# Mutations in a minibinder against a Bacillota plasmid stabilisation system protein

The target is a plasmid stabilisation system protein from Bacillota.

Target sequence: MRYNIKYEKNCLKYLKKLDKNTQLRIIKSINQLPFGDVKKLHGNMEDYRLRVGKYRIIFSKDEKNLIINIIQIASRGEVYSKL

Starting binder sequence: MEKRPFFQHVIAANVTEADIRRKVKENTKPHAPGVDIEESIDEDGNNVVDAVFNIEVPDDATEDDVAEVIAAIQLGILLALADKDDYIVFATAL

All structures and binding outcomes here are computational predictions, not experimental measurements.

## Step 1: p.Val89Ile

With p.Val89Ile in place, predicted binding is about the same as for the starting design. In the binder's fourth strand, Val89 only grazes target Ile5 and Lys6, whereas isoleucine rests against target Leu12. This hydrophobic contact brings no clear benefit, and the starting design remains the running best.

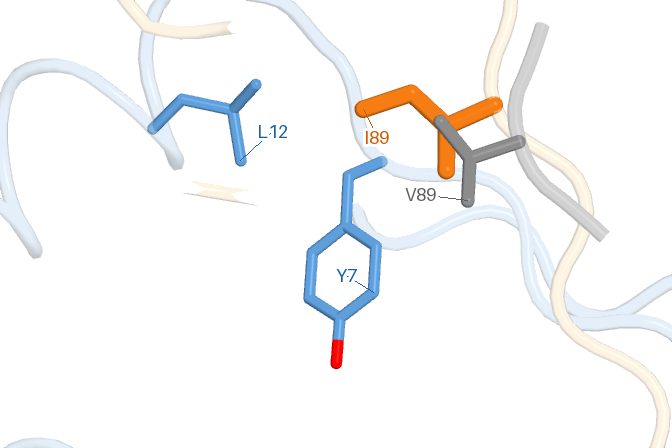
Close-up of p.Val89Ile, with the old side chain in gray, the new one in orange and target Tyr7 and Leu12 in blue. Dashes in these pictures mark polar contacts in a single prediction; the text goes by what most predictions agree on, which may be fewer bonds.

## Step 2: p.Asp85Gly

The prediction flags p.Asp85Gly as a possible affinity gain. This loop position gives up its salt bridge to target Lys9, but binder Asp86 and Ile88 gain backbone hydrogen bonds to target Lys9 and Tyr7, respectively. Glycine's flexibility probably lets the adjoining strand pair with the target, outweighing the lost bridge and some lost helix packing. The mutation is carried forward.

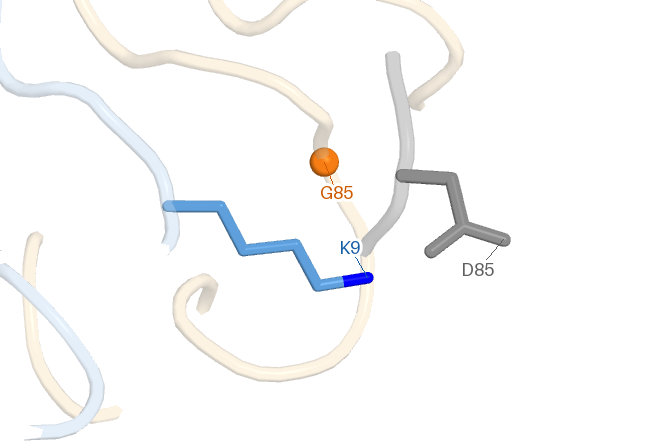
Close-up of p.Asp85Gly with target Lys9.

## Step 3: p.Phe90Gly

The mutation p.Phe90Gly is expected to weaken binding. In the fourth strand, Phe90 pairs its backbone with target Ile5 and lies against target Tyr7. Glycine keeps neither interaction, and the backbone bonds gained in step 2 also disappear. The ring appears to steady the strand in its present alignment, and Phe90 stays.

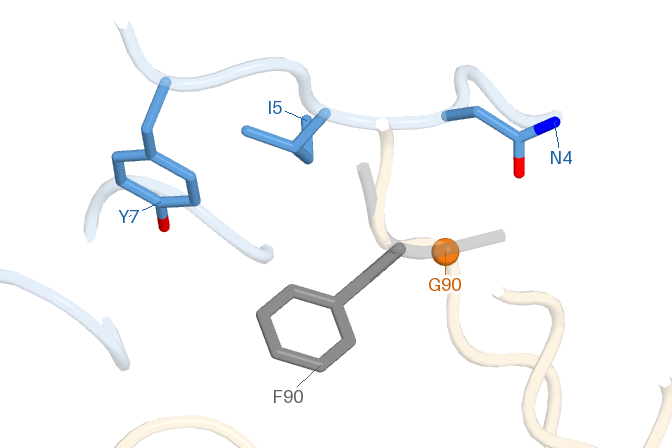
Close-up of p.Phe90Gly with target Asn4, Ile5 and Tyr7.

## Step 4: p.Leu79Asp

The binder with p.Leu79Asp is predicted to be comparable to the running best. Leu79, in the second helix, leans on target Lys16, which aspartate hardly reaches. A negative charge near the lysine may offset the lost packing, or the contact may matter little. The mutation is not kept.

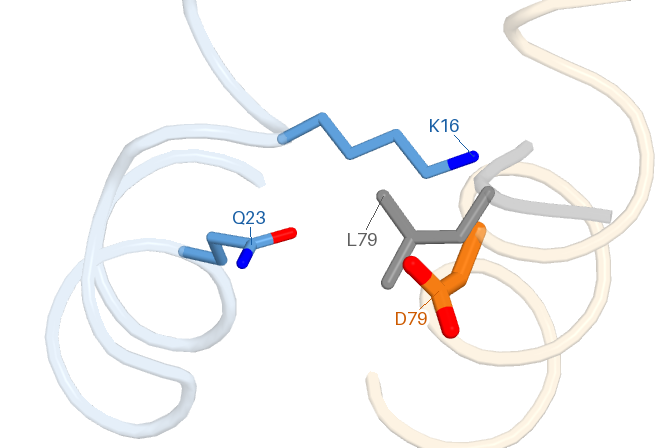
Close-up of p.Leu79Asp with target Lys16 and Gln23.

## Step 5: p.Gly85Gln

In the model, p.Gly85Gln seems to diminish affinity. Both residues only brush target Lys9, so the contacts do not explain the loss. Since glycine outperforms both aspartate and glutamine, the loop may need a backbone shape that side chains hinder. Gly85 stays.

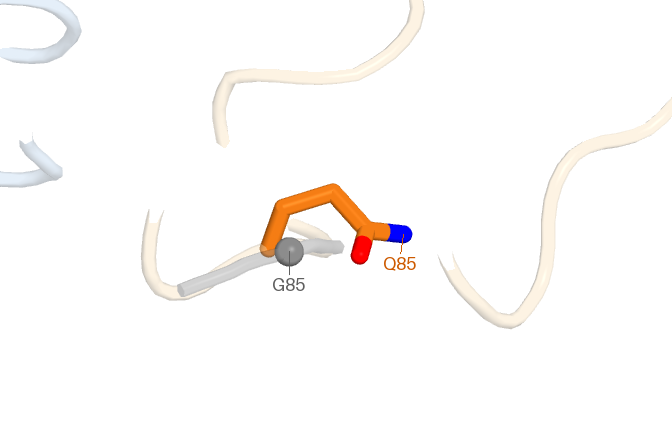
Close-up of p.Gly85Gln, with no target residue near enough to draw.

## Step 6: p.Phe90Arg

The mutation p.Phe90Arg makes predicted binding weaker. Arginine contacts and hydrogen bonds to target Asn4, replacing phenylalanine's backbone bond to target Ile5 and packing against target Tyr7. The backbone bonds from binder Asp86 and Ile88 vanish again, suggesting that the new contacts cannot repay disrupted strand pairing. The running best is unchanged.

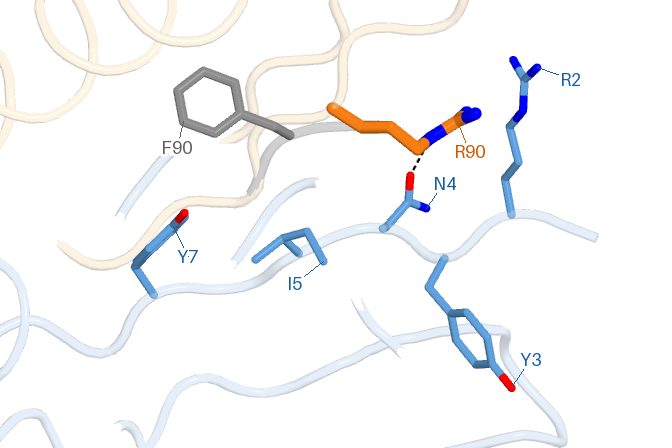
Close-up of p.Phe90Arg with target residues including Asn4, Ile5 and Tyr7.

## Step 7: p.Ile88Val

With p.Ile88Val in place, computed binding roughly matches that of the running best. The shorter strand residue loses touch with target Leu12 but keeps the backbone hydrogen bond to target Tyr7, which may be the more important interaction. Ile88 is retained.

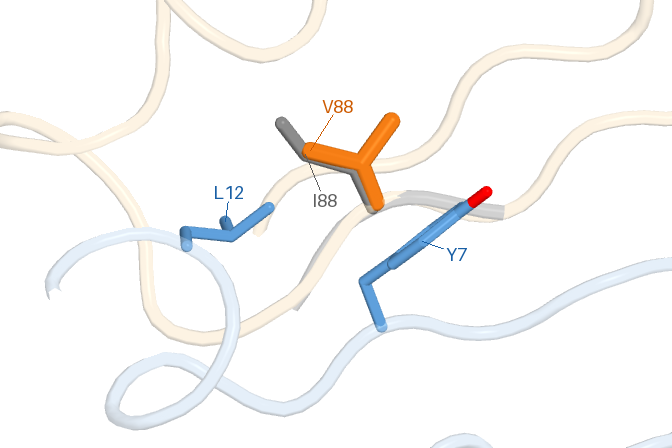
Close-up of p.Ile88Val with target Tyr7 and Leu12.

## Step 8: p.Tyr87Val

For p.Tyr87Val, the prediction signals a possible gain in affinity. Tyr87, at the start of the fourth strand, lies against target Lys6. Valine instead takes over from binder Ile88 both the backbone bond to target Tyr7 and the packing against target Leu12. Binder Asp86 trades its backbone pairing with target Lys9 for a salt bridge to target Lys6, and binder His9 hydrogen bonds to target Asn4.

The strand seems to slip by one residue, perhaps because compact, strand-favoring valine fits well against target Leu12. Binder Val89 now pairs with target Ile5, and binder Phe90 lies along the target's N-terminal residues. This design becomes the running best.

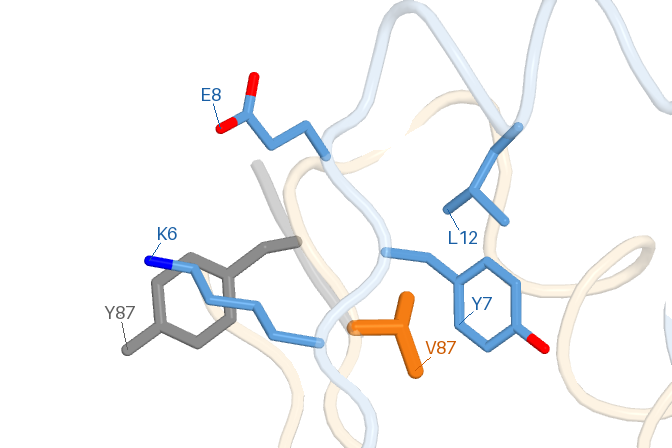
Close-up of p.Tyr87Val with target Lys6, Tyr7, Glu8 and Leu12.

## Step 9: p.Leu75Phe, p.Val89Ala and p.Phe90Tyr

Together, p.Leu75Phe, p.Val89Ala and p.Phe90Tyr are expected to weaken binding greatly. In the second helix, position 75 exchanges contact with target Leu24 for Leu15. Ala89 loses valine's backbone bond to target Ile5 and packing against Tyr7, while Tyr90 keeps only Asn4 from the target's N-terminal stretch. Loosened strand pairing is a plausible cause, but the mutations are not tested separately. None is kept.

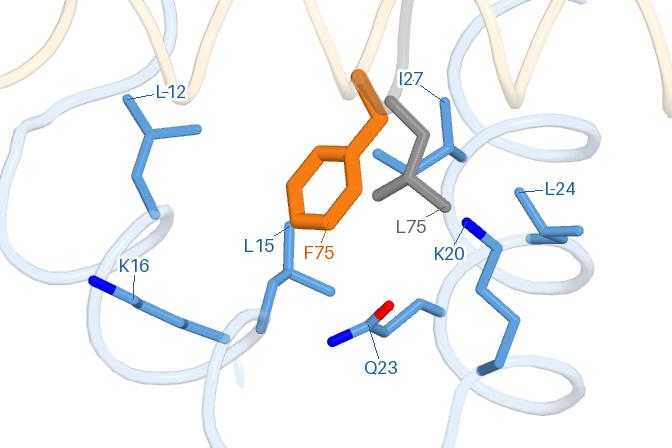
Close-up of p.Leu75Phe with target residues including Leu15, Gln23, Leu24 and Ile27.

## Step 10: p.Asp83Glu, p.Val87Phe and p.Val89Ser

The design with p.Asp83Glu, p.Val87Phe and p.Val89Ser is predicted to be a far weaker binder than the running best. At the end of the second helix, Glu83 loses aspartate's salt bridge to target Lys16 and hydrogen bond to Lys9. Phe87 and Ser89 lose the backbone bonds to target Tyr7 and Ile5. Bulk at 87 and polarity at 89 may both unsettle the strand, although no single cause is isolated. All three are dropped.

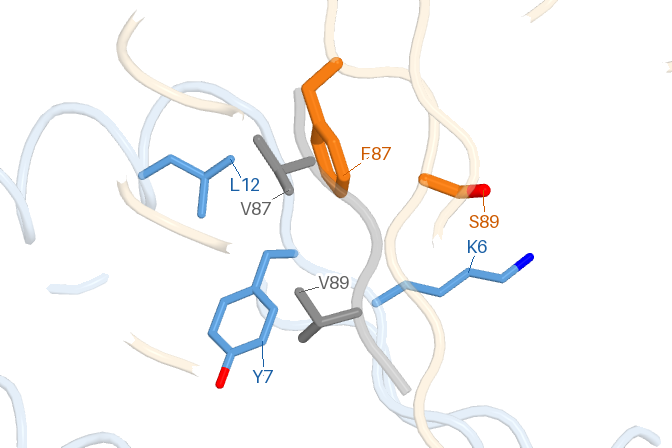
Close-up of p.Val87Phe and p.Val89Ser with target Lys6, Tyr7 and Leu12, the old binder superposed on the new pose.

## Step 11: p.Ala72Lys, p.Val89Ile and p.Phe90Gly

The combination of p.Ala72Lys, p.Val89Ile and p.Phe90Gly seems to enhance modelled affinity. In the second helix, the long side chain of Lys72 settles on target Leu24, which alanine scarcely reaches, and binder Glu68 adds packing against target Lys28. Ile89 preserves valine's contacts with target Ile5 and Tyr7. Gly90 gives up the packing along the target's N-terminus, and binder His9 loses its bond to target Asn4.

Unlike in step 3, glycine at 90 is tolerated, probably because position 89 now holds target Ile5 and Tyr7. The gain cannot be assigned to one mutation, and all three are carried forward.

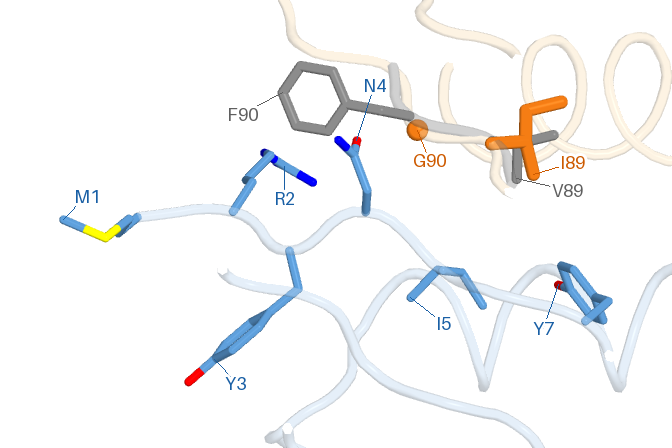
Close-up of p.Val89Ile and p.Phe90Gly with target Met1 through Ile5 and Tyr7.

## Step 12: p.Ile88Val, p.Gly90Ser and p.Ala91Ser

With p.Ile88Val, p.Gly90Ser and p.Ala91Ser in the fourth strand, predicted binding stays near that of the running best. Val88 touches target Asn4 and Lys6 as isoleucine does, Ser90 adds a hydrogen bond to target Asn4, and position 91 has no lasting contact either way. Binder Thr92 gains packing against target Arg2, while binder Glu68 loses its packing against target Lys28. These changes appear minor or offsetting, and none is kept.

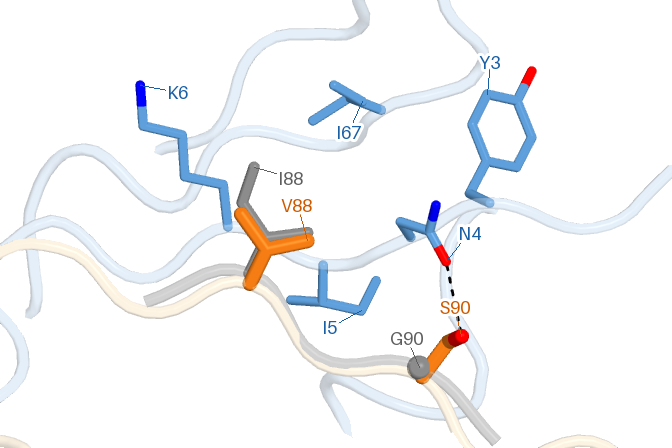
Close-up of p.Ile88Val and p.Gly90Ser with target residues including Asn4, Ile5 and Lys6.

## Step 13: p.Phe6Trp

The prediction marks p.Phe6Trp as possibly neutral for affinity. Neither aromatic residue, in the binder's first strand, makes sustained contact with the target, so the larger ring presumably has nothing to add. Phe6 stays.

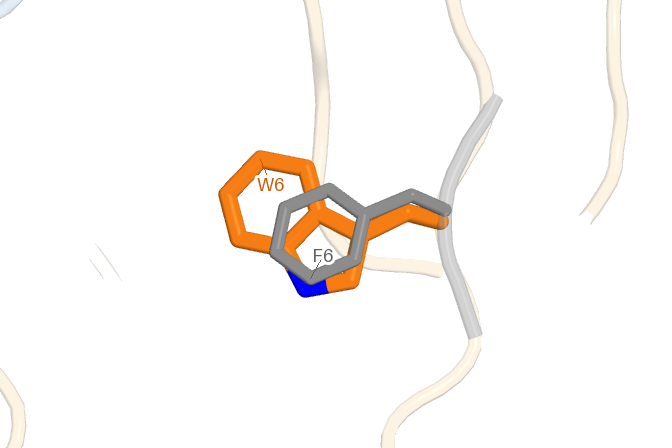
Close-up of p.Phe6Trp, with no target residue near enough to draw.

## Step 14: p.Val87Asp

The mutation p.Val87Asp is expected to weaken binding sharply. Aspartate loses both the backbone bond to target Tyr7 and the packing against target Leu12, and neighboring binder Asp86 loses its salt bridge to target Lys6. A charged residue with low strand propensity likely suits this hydrophobic site poorly. Val87 is retained.

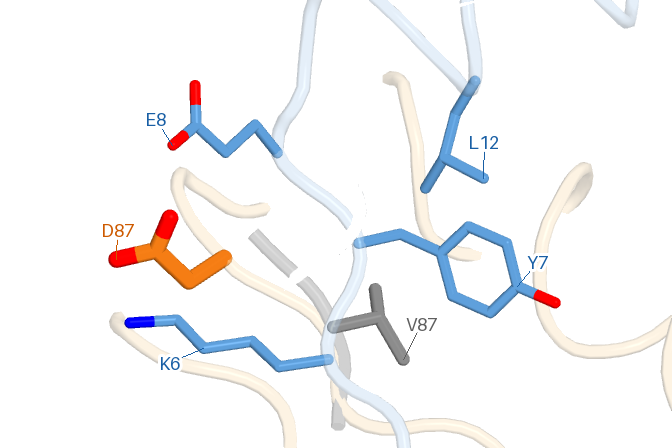
Close-up of p.Val87Asp with target Lys6, Tyr7, Glu8 and Leu12.

## Step 15: p.Ala71Trp, p.Asp83Glu and p.Val87Met

The binder with p.Ala71Trp, p.Asp83Glu and p.Val87Met is computed to be much weaker than the running best. In the second helix, Trp71 keeps alanine's contact with target Lys28 but not Ile27, and binder Asp64 and Glu68 lose their salt bridges to that lysine. Glu83 preserves the bridge to target Lys16, whereas Met87 only skims target Tyr7 and Leu12. Crowding at 71 and lost pairing at 87 could each contribute. The set is dropped.

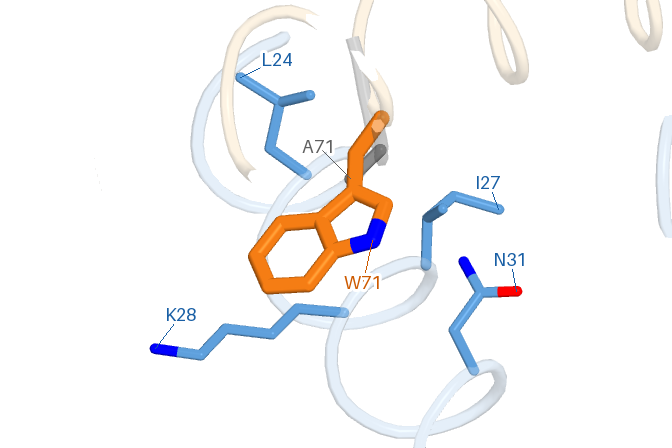
Close-up of p.Ala71Trp with target Leu24, Ile27, Lys28 and Asn31.

## Step 16: p.Gln8Met, p.His9Arg and p.Glu68Asp

Together, p.Gln8Met, p.His9Arg and p.Glu68Asp seem to leave predicted affinity intact. Before and after, first-strand position 8 has no stable target contact and position 9 only grazes target Asn4. Asp68 maintains the packing and salt bridge with target Lys28, suggesting that either acid serves, although binder Ala71 loses contact with target Ile27. The running best is unchanged.

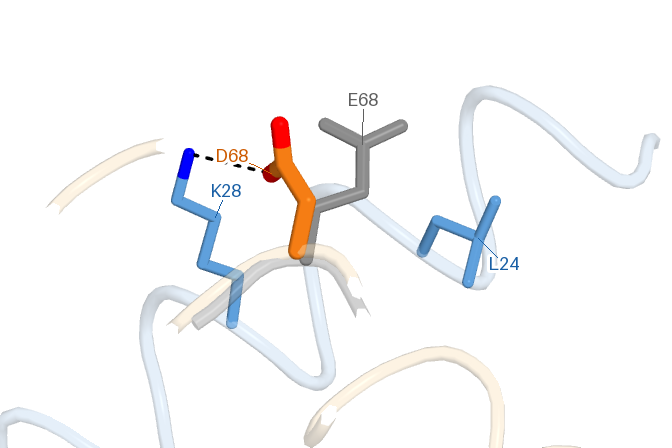
Close-up of p.Glu68Asp with target Leu24 and Lys28.

## Step 17: p.Gly90Arg

The mutation p.Gly90Arg makes no clear difference to modelled binding. Where glycine hardly meets the target, arginine lies along target Met1, Tyr3 and Asn4 and hydrogen bonds to Asn4. The contrast with step 6 suggests that this side chain matters little once position 89 carries the strand pairing. Gly90 stays.

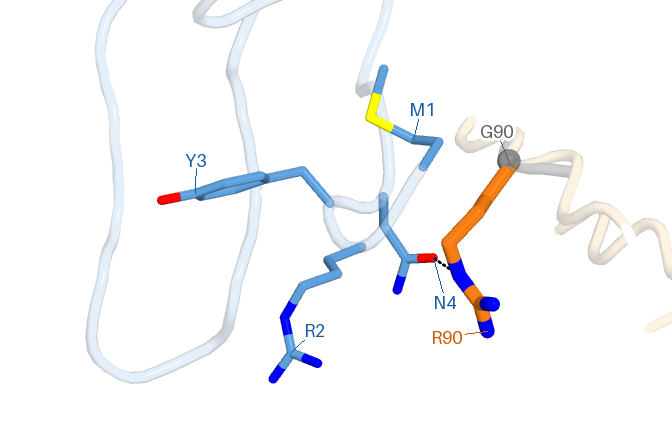
Close-up of p.Gly90Arg with target Met1, Arg2, Tyr3 and Asn4.

## Step 18: p.Leu79Tyr

With p.Leu79Tyr in place, expected binding is about the same as for the running best. Tyrosine keeps leucine's contact with target Lys16 and adds a hydrogen bond to target Gln23. Helix packing shifts elsewhere, and binder Asp86 and Val87 lose contacts with target Lys9 and Leu12, respectively, so gains and losses may cancel. The mutation is not kept.

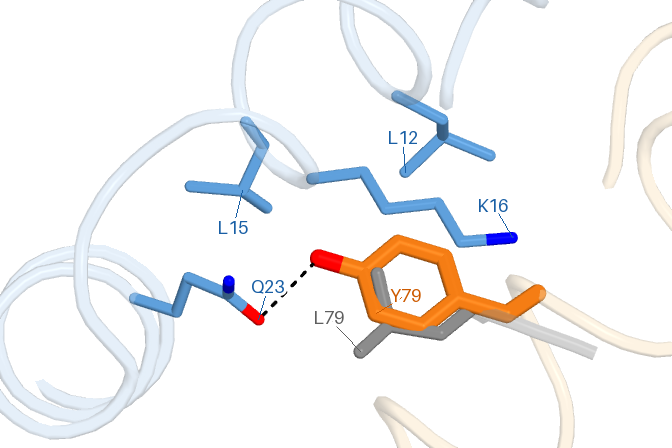
Close-up of p.Leu79Tyr with target Leu12, Leu15, Lys16 and Gln23.

## The resulting design and what the predictions favor

The overall best is the design from step 11, carrying p.Ala72Lys, p.Asp85Gly, p.Tyr87Val, p.Val89Ile and p.Phe90Gly. It is predicted to bind far better than the start, with a confidently modelled interface.

Final binder sequence: MEKRPFFQHVIAANVTEADIRRKVKENTKPHAPGVDIEESIDEDGNNVVDAVFNIEVPDDATEDDVAEVIAKIQLGILLALADKGDVIIGATAL

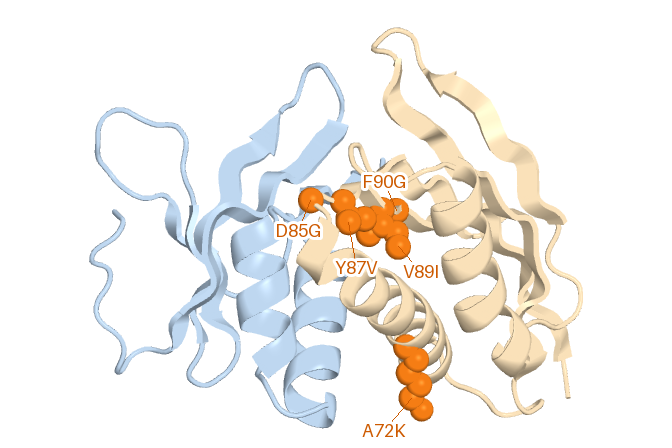
The whole final complex, with the target in pale blue, the binder in pale orange and side chains that differ from the start as orange spheres.

The predictions favor a binder strand paired with the backbone of target Ile5 and Tyr7. Branched hydrophobic residues suit it: valine at 87 against target Leu12, and valine or isoleucine at 89 against target Tyr7. In the preceding loop, glycine is preferred at 85, and Asp86 forms a salt bridge with target Lys6.

The second helix supplies the other part of the interface. Binder Ala71, Lys72, Leu75, Leu78 and Ala82 cover target Tyr7, Leu12, Leu24 and Ile27, while binder Gln74 hydrogen bonds to target Asn31. Acidic residues at binder positions 64 and 68 meet target Lys28, and another at 83 meets target Lys16.

Binder positions 6 and 79 tolerate the substitutions tried, as do 88 and, once the strand has shifted, 90; extra hydrogen bonds at 79 or 90 bring no predicted gain. The predictions disfavor aspartate at 87 and aspartate or glutamine at 85. With less certainty, because these come in combinations, they also argue against bulky residues at 71, 75 and 87, and against small or polar ones at 89.